# Editing a nanobody against an archaeal cyclophilin TM1367-like domain-containing protein

Target sequence: MTKKISILVNDFEIEATLLEDKCPQTCAKIWESLPLKGKAKIYKEEIYFDIPIEIEPENAIPNTEQGDISYWPEGPAFCIFFGDSQPVSPVNTFGKIEEGIEKLQQVEQGDKVTVRKSPSGQEL

Starting nanobody, numbered sequentially: QLQLVESGGGLVQAGGSMRLSCAASGSISGKIMGWHRQAPGKQRELVAAILDENTYYDDSVKGRFTISRDNTKNTVYLQMNSLKVEDTAVYYCARWPGNGFRNRYWGQGTQVTVSS

The predicted pose of the binder on its target:
């Protein structure tokens, strides 16, 4: 069954699906560490915040797509891509946002970000 | 240069508790701080780390160990409860550089020995 996470920023919340096939170790370590809280740092169309979680590169790729959620080993950081920006070095892309990506454009430097396990009533 | 000095190690019976301290010579505010350990014949492994409200624990210590910090004293703590013989190791305090892993700062370590 596919694991999902919620990303709460200000007064909105978006959901993402973990890509356990591509990054099983990254997904497991992030999942075990939820909830994670940080203050948004903004770089073009990327929101990120540092996390105290050390994960080795895992199928790390140098390019991201809109909606990608990635772990950046060199931060270490939790990264959310919502446009054309690209990471400065390869990242473990371990999640994907399905809907609501456009809401991320309103996020500003310093906004509180909370990542938590989705409380879906279905099968989680 | 930044110095990290661990204290609080020693000999303890299995099931007992021990608290390690790591005094830093400079500010730890906003920095990832952590504890690693190295048992005889094994590689050094991350035990716990902390950044602001976020903590991380290795599965082998979850529920038994607690990392905390006091930024006003530039000190990081590791509270170790329900100690097992397998926890016997040299425990090292570490500070991540914040821009990669190249400059990670290490303490000299403190021995923790858990007897049965």
């Amino acid at each position: 069954m596919t694991k999902k996470i919620s990303i709460l920023v200000n007064d909105f919340e978006i959901e993402a699906t973990l890509l356990e096939d591509k990054c099983p170790q990254t997904c497991a370590k992030i999942w075990e560490s939820l909830p994670l809280k940080g203050k948004a740092k903004i770089y073009k169309e990327e929101i990120y915040f540092d996390i105290p979680i050390e994960i080795e590169p895992e199928n790390a790729i140098p390019n991201t797509e809109q909606g990608d959620i990635s772990y950046w080993p060199e931060g270490p950081a939790f990264c959310i891509f919502f446009g054309d920006s690209q990471p400065v070095s390869p990242v473990n892309t371990f999640g994907k946002i399905e809907e609501g990506i456009e809401k991320l454009q309103q996020v500003e430097q310093g906004d509180k970000v909370t990542v938590r396990k989705s409380p879906s009533g279905q099968e989680l | 240069q930044l110095q990290l000095v661990e204290s609080g190690g020693g000999l303890v019976q299995a099931g007992g508790s021990m608290r390690l301290s790591c005094a830093a010579s400079g500010s730890i505010s906003g920095k990832i701080m952590g504890w690693h350990r190295q048992a005889p014949g094994k590689q050094r492994e991350l035990v716990a780390a902390i950044l602001d409200e976020n903590t991380y624990y290795d599965d082998s210590v979850k529920g038994r160990f607690t990392i905390s910090r006091d930024n006003t004293k530039n000190t990081v703590y590791l509270q170790m409860n329900s100690l097992k013989v397998e926890d016997t190791a040299v425990y090292y305090c570490a500070r991540w550089p914040g821009n990669g892993f190249r400059n990670r700062y290490w303490g000299q370590g403190t021995q923790v020995t858990v007897s049965s």

All structures and outcomes described here are computed predictions, and none has been measured experimentally.

## CDR2 and the flanks of CDR3

The first variant changes the binder's tyrosine 56 to asparagine, phenylalanine 101 to arginine and arginine 104 to lysine, and is predicted to bind far more tightly than the start. Asn56 still rests against target Ile53 and adds a hydrogen bond to the target's Pro52 backbone. Lys104 preserves the salt bridge to target Glu54, which binder Trp96 now packs against and hydrogen-bonds to, while Arg101 only grazes target Glu74. The added bonds plausibly help, and all three edits are carried forward.

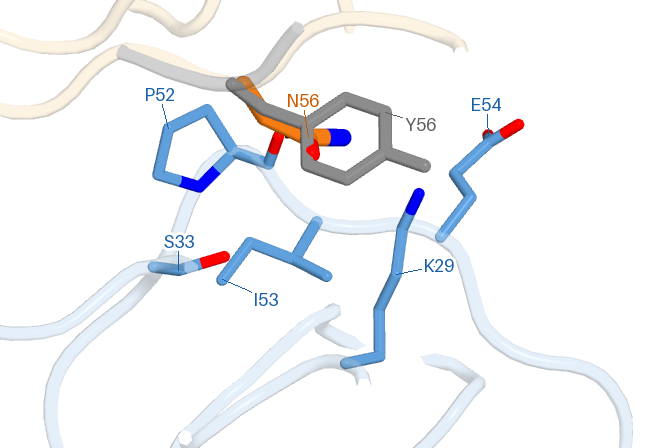
Tyrosine 56 (gray) to asparagine (orange), with target Lys29, Pro52 and Ile53 (blue). Throughout, dashed lines are the polar contacts of just the one model drawn; the text goes by what most predictions agree on, which may be fewer bonds.

Predicted binding becomes far weaker with isoleucine 50 to tryptophan, asparagine 56 to glutamate and tryptophan 96 to valine. No reliable pose emerges, perhaps because the edits replace the side chains hydrogen-bonded to target Pro52 and Glu54.

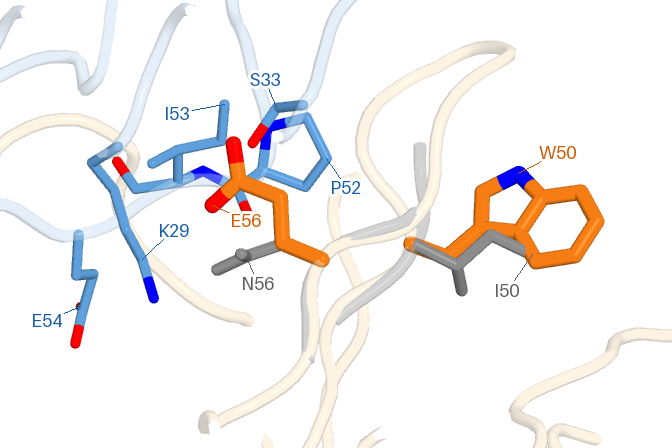
Asparagine 56 to glutamate and isoleucine 50 to tryptophan, overlaid on the earlier pose near target Pro52 and Ile53.

A variant combining glutamate 53 to aspartate, arginine 102 to alanine and lysine 104 to arginine is predicted to bind more weakly. Binder Arg104 still pairs with target Glu54, and binder Asn56 gains a hydrogen bond to target Lys29. The shorter Asp53, however, loses the salt bridge to target Lys37, a likely cost.

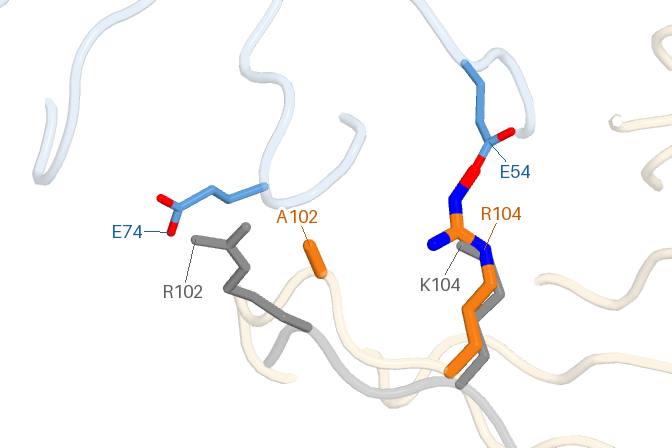
Lysine 104 to arginine and arginine 102 to alanine, with target Glu54 and Glu74.

Changing alanine 49, glutamate 53 and glycine 100 each to leucine weakens predicted binding greatly. The binder's placement becomes uncertain. Leu49 may crowd target Pro52, where alanine fits, and Leu53 offers target Lys37 no opposite charge.

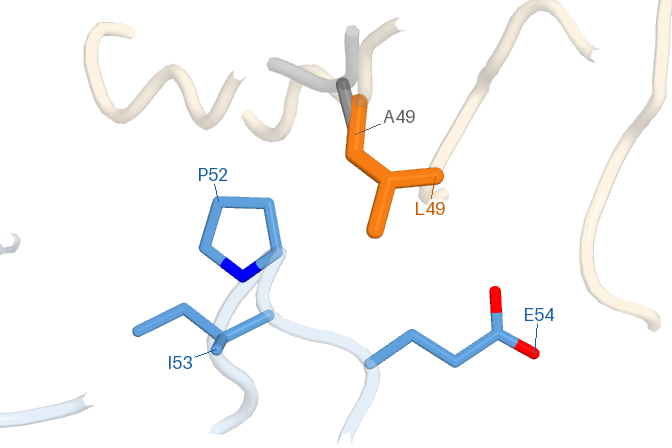
Alanine 49 to leucine, with target Pro52, Ile53 and Glu54.

## The surface around target Pro52

With isoleucine 32 to threonine, leucine 51 to histidine and arginine 102 to lysine, the nanobody is expected to bind far more weakly. His51 retains leucine's contacts with target Asp50 and Pro52, but the smaller Thr32 keeps target Pro52 while losing Pro76. Binder Lys62 also loses its salt bridge to target Glu32. Polar side chains may cover the nonpolar proline rings less well.

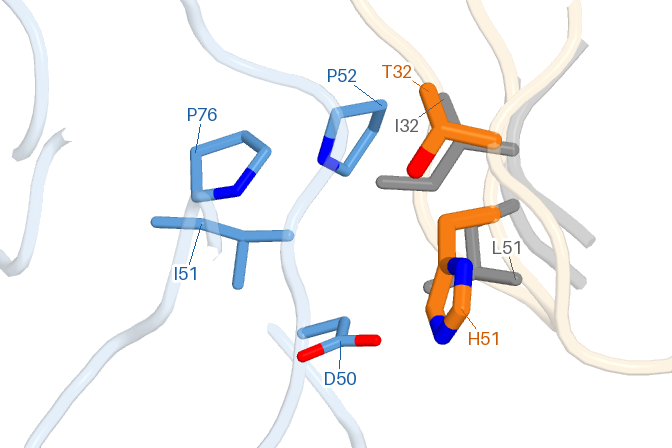
Leucine 51 to histidine and isoleucine 32 to threonine, with target Asp50, Pro52 and Pro76.

Leucine 51 to glutamate, tryptophan 96 to tyrosine and glycine 100 to alanine together give much weaker predicted binding. There is no dependable structure to inspect, though repulsion between binder Glu51 and target Asp50 is conceivable.

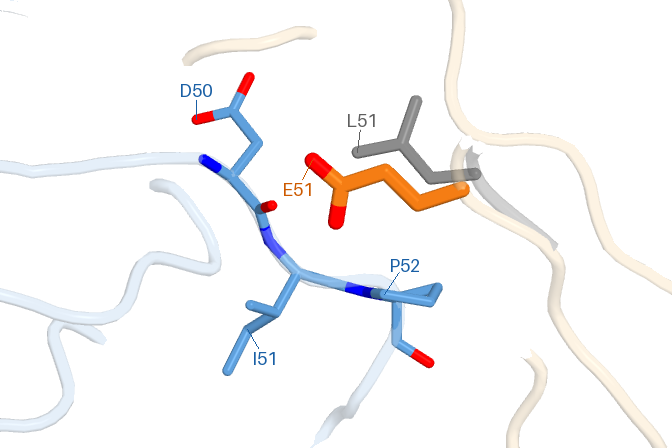
Leucine 51 to glutamate, overlaid on the earlier pose beside target Asp50 and Pro52.

The variant carrying leucine 51 to valine, asparagine 56 to valine and tryptophan 96 to asparagine is predicted to bind far more weakly. Val51 still sits against the target, but Val56 cannot hydrogen-bond to target Pro52, and Asn96 only skims target Glu54 and Pro76, where the broad tryptophan ring packs. The salt bridge to target Glu32 disappears too, so several losses probably add up.

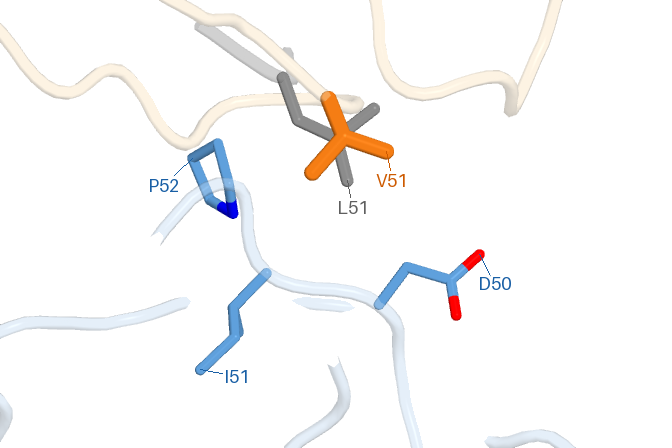
Leucine 51 to valine, with target Asp50, Ile51 and Pro52.

Modelled binding weakens sharply after leucine 51 to tryptophan, glutamate 53 to tyrosine and glycine 100 to histidine. The complex has no convincing arrangement. The rings may be too bulky, and the acidic partner of target Lys37 is gone.

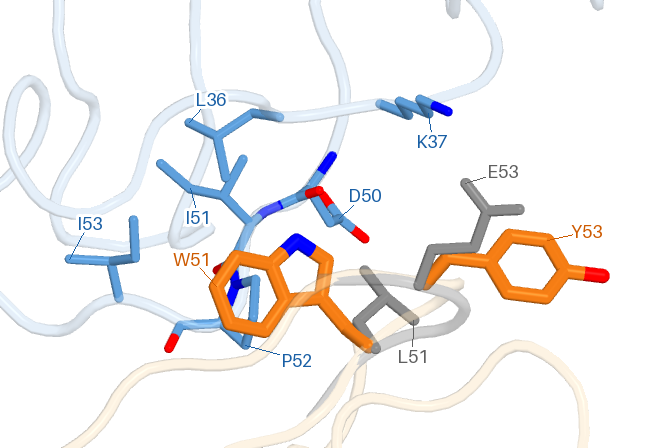
Leucine 51 to tryptophan and glutamate 53 to tyrosine, overlaid on the earlier pose near target Lys37 and Pro52.

Alanine 49 to leucine, leucine 51 to tyrosine and glycine 100 to histidine also yield far weaker predicted binding. The pose is unresolved, possibly because two enlarged side chains compete for room at target Pro52.

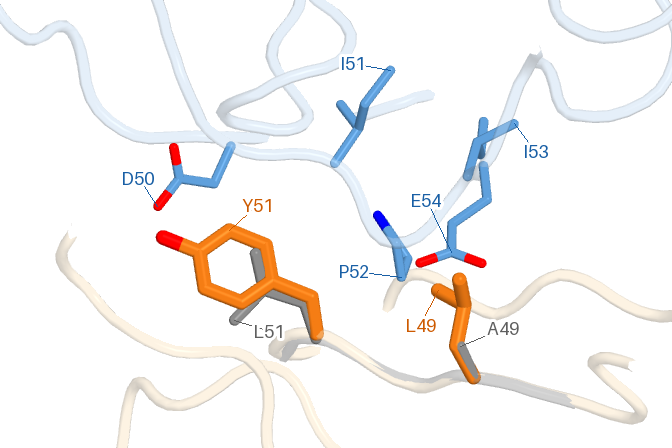
Leucine 51 to tyrosine and alanine 49 to leucine, overlaid on the earlier pose around target Asp50 and Pro52.

A nanobody with leucine 51 to histidine, glycine 98 to tyrosine and lysine 104 to arginine is computed to bind much more weakly. It cannot be placed reliably. Since His51 and Arg104 each permit a pose in earlier variants, suspicion falls on Tyr98, which replaces a flexible glycine near target Gly75.

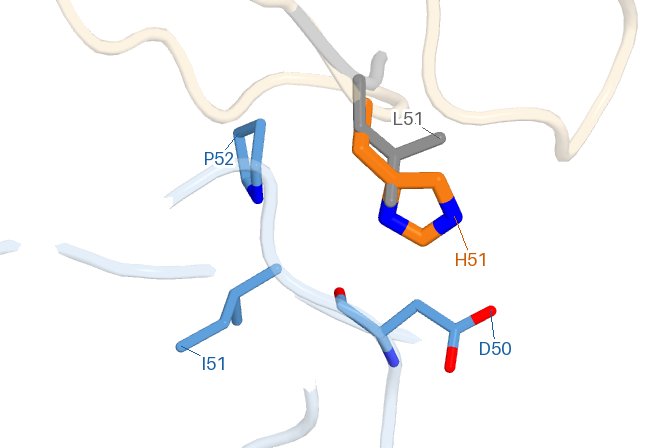
Leucine 51 to histidine, with target Asp50, Ile51 and Pro52.

For alanine 49 to leucine, asparagine 54 to serine and threonine 55 to tryptophan, the prediction is far weaker binding, with no settled pose. Besides the added bulk near target Pro52, serine may be too short to reproduce asparagine's hydrogen bond to the target's Lys37 backbone.

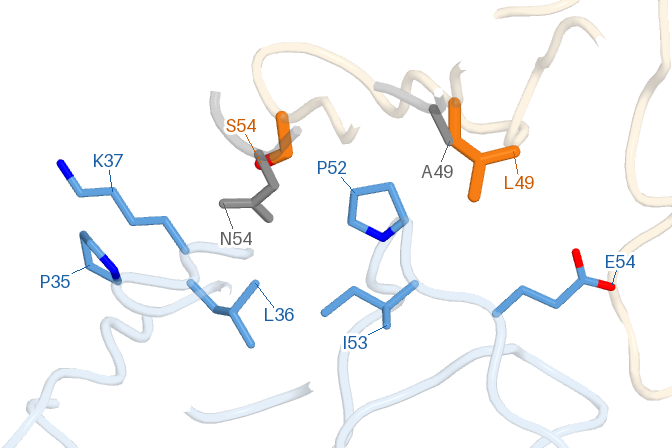
Asparagine 54 to serine and alanine 49 to leucine, with target Leu36, Lys37 and Pro52.

## The CDR3 tip and the target's acidic loops

Asparagine 99 to glycine, arginine 101 to phenylalanine and arginine 102 to asparagine leave predicted binding essentially unchanged. These binder positions make at most glancing contact before or after, which may explain the tolerance. The first variant remains the best design so far.

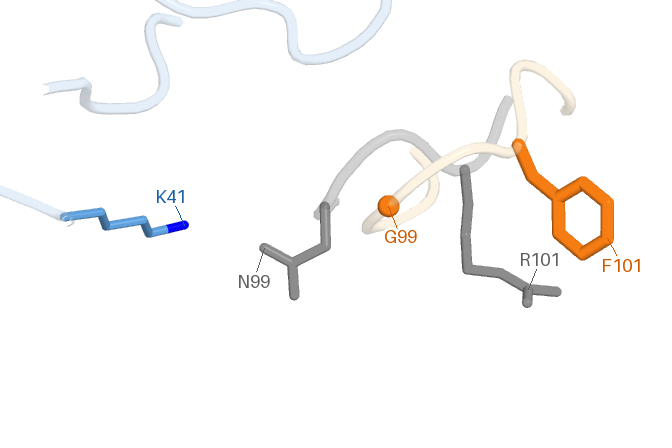
Arginine 101 to phenylalanine and asparagine 99 to glycine, with target Lys41.

Combining isoleucine 50 to tyrosine, leucine 51 to glycine and glycine 100 to arginine makes predicted binding far weaker. No trustworthy pose is found. Gly51 leaves no side chain to cover target Pro52, and Arg100 may not fit near target Trp72, despite the acidic Glu74 close by.

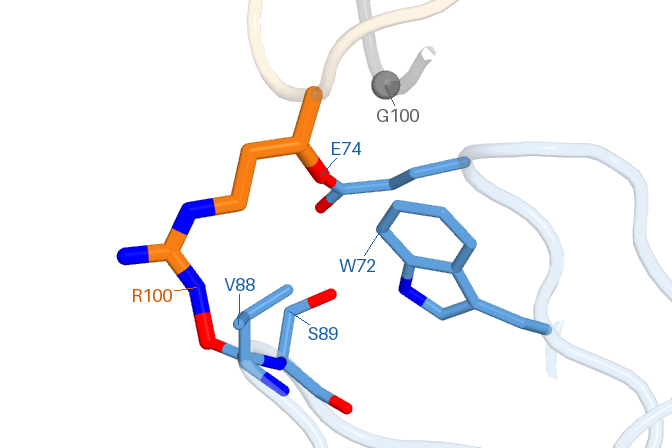
Glycine 100 to arginine, with target Trp72, Glu74 and Val88.

With proline 97 to glutamate, asparagine 99 to glycine and arginine 101 to tryptophan, the binder is predicted to bind more tightly. Trp101 lies against target Glu54, Ile55, Glu56, Pro73 and Pro76, hydrogen-bonding to the Ile55 and Pro73 backbones, and Gly99 bonds backbone to backbone with target Glu74. Binder Arg102 now pairs with target Glu56 and binder Leu46 meets target Glu54, although binder Trp96 loses its hydrogen bond. Glu97 makes no lasting contact, but removing proline and adding glycine may let the loop reshape. This becomes the best design so far.

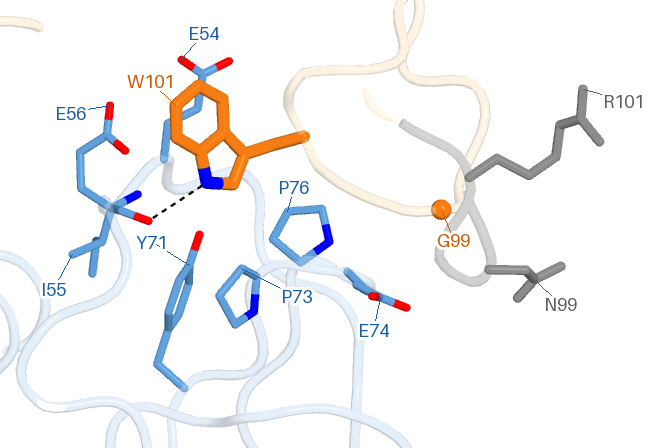
Arginine 101 to tryptophan and asparagine 99 to glycine near target Ile55, Pro73 and Glu74, with the old binder overlaid on the new pose.

Alanine 49 to valine, asparagine 56 to aspartate and glycine 98 to asparagine are predicted to weaken binding greatly, leaving the pose in doubt. Binder Asn56 by now hydrogen-bonds to target Lys29 as well as Pro52. Aspartate cannot donate a bond to the proline's carbonyl, and Val49 may add crowding.

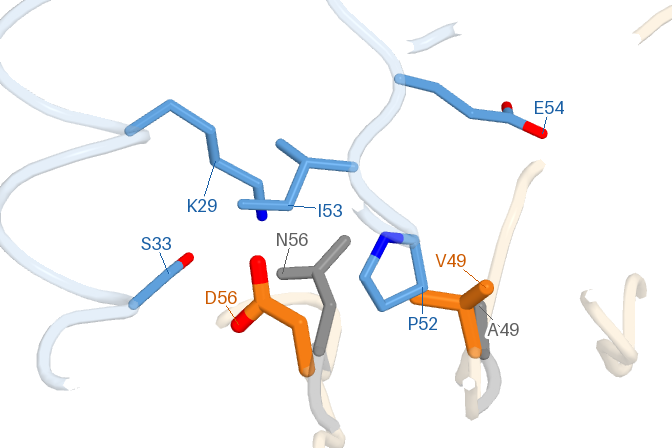
Asparagine 56 to aspartate and alanine 49 to valine, overlaid on the earlier pose near target Lys29 and Pro52.

The variant with asparagine 56 to tyrosine, tryptophan 101 to leucine and arginine 102 to proline is expected to bind more weakly. Tyr56 touches target Ile53 without asparagine's hydrogen bonds, Leu101 disengages, and Pro102 gives up the salt bridge to target Glu56. Binder Trp96 regains its hydrogen bond, apparently too little to compensate.

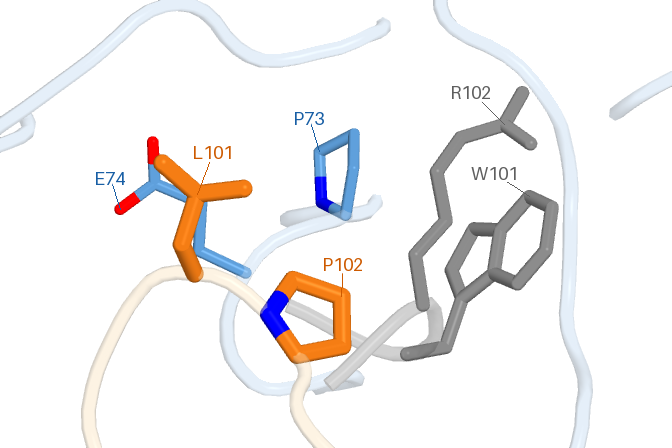
Tryptophan 101 to leucine and arginine 102 to proline near target Pro73 and Glu74, with the old binder overlaid on the new pose.

Lysine 31 to serine, tryptophan 101 to arginine and arginine 102 to tyrosine produce tighter predicted binding. Arg101 takes over the salt bridge to target Glu56 and hydrogen-bonds to the target backbone at Ile55, Pro73, Glu74 and Gly75. Tyr102 leans on target Glu74, while Ser31 makes no stable contact. Binder Tyr57 and Trp96 gain hydrogen bonds to target Lys29 and Glu54, respectively, though Trp96 leaves target Pro76 and binder Gly100 loses a backbone bond. Arg101 hardly engages in the first variant, so its role probably depends on the surrounding loop. All three edits are kept.

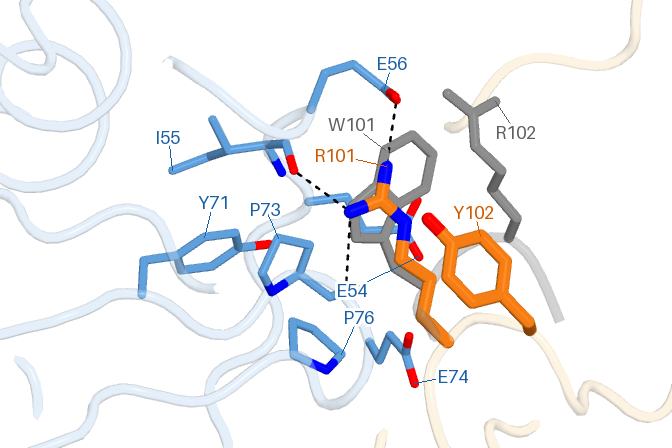
Tryptophan 101 to arginine and arginine 102 to tyrosine, with target Ile55, Glu56, Pro73 and Glu74.

## The whole interface

This variant is the overall best, predicted to bind far more tightly than the start through a confidently modelled interface: QLQLVESGGGLVQAGGSMRLSCAASGSISGSIMGWHRQAPGKQRELVAAILDENTNYDDSVKGRFTISRDNTKNTVYLQMNSLKVEDTAVYYCARWEGGGRYNKYWGQGTQVTVSS

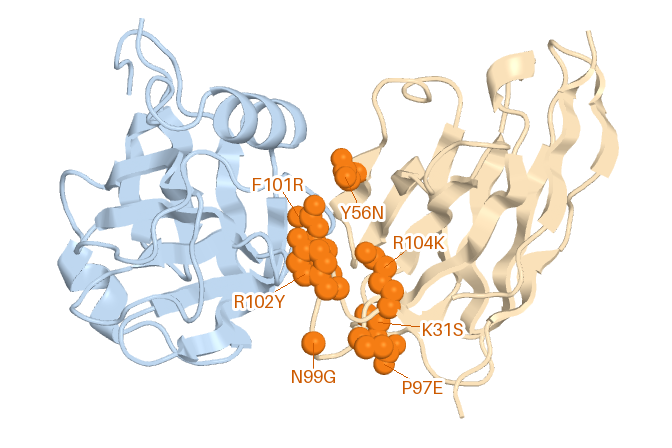
The final complex, with the target pale blue, the binder pale orange and side chains that differ from the start as orange spheres.

Because the edits come in groups, individual preferences remain inferences. The predictions favor a close nonpolar fit around target Pro52, supplied by binder Ile32, Ala49 and Leu51, with binder Asn54 and Asn56 offering amides to the target backbone. They also favor complementary charges: binder Glu53, Lys62 and Lys104 pair with target Lys37, Glu32 and Glu54, respectively, the last also held by binder Trp96. In a CDR3 containing Glu97 and Gly99, position 101 suits a large hydrogen-bond donor, tryptophan or arginine, with an arginine at 101 or 102 meeting target Glu56.

The predictions disfavor variants that enlarge the binder's Ala49, Gly98 or Gly100, replace its Leu51, Asn56 or Trp96, or shorten or neutralize its Glu53.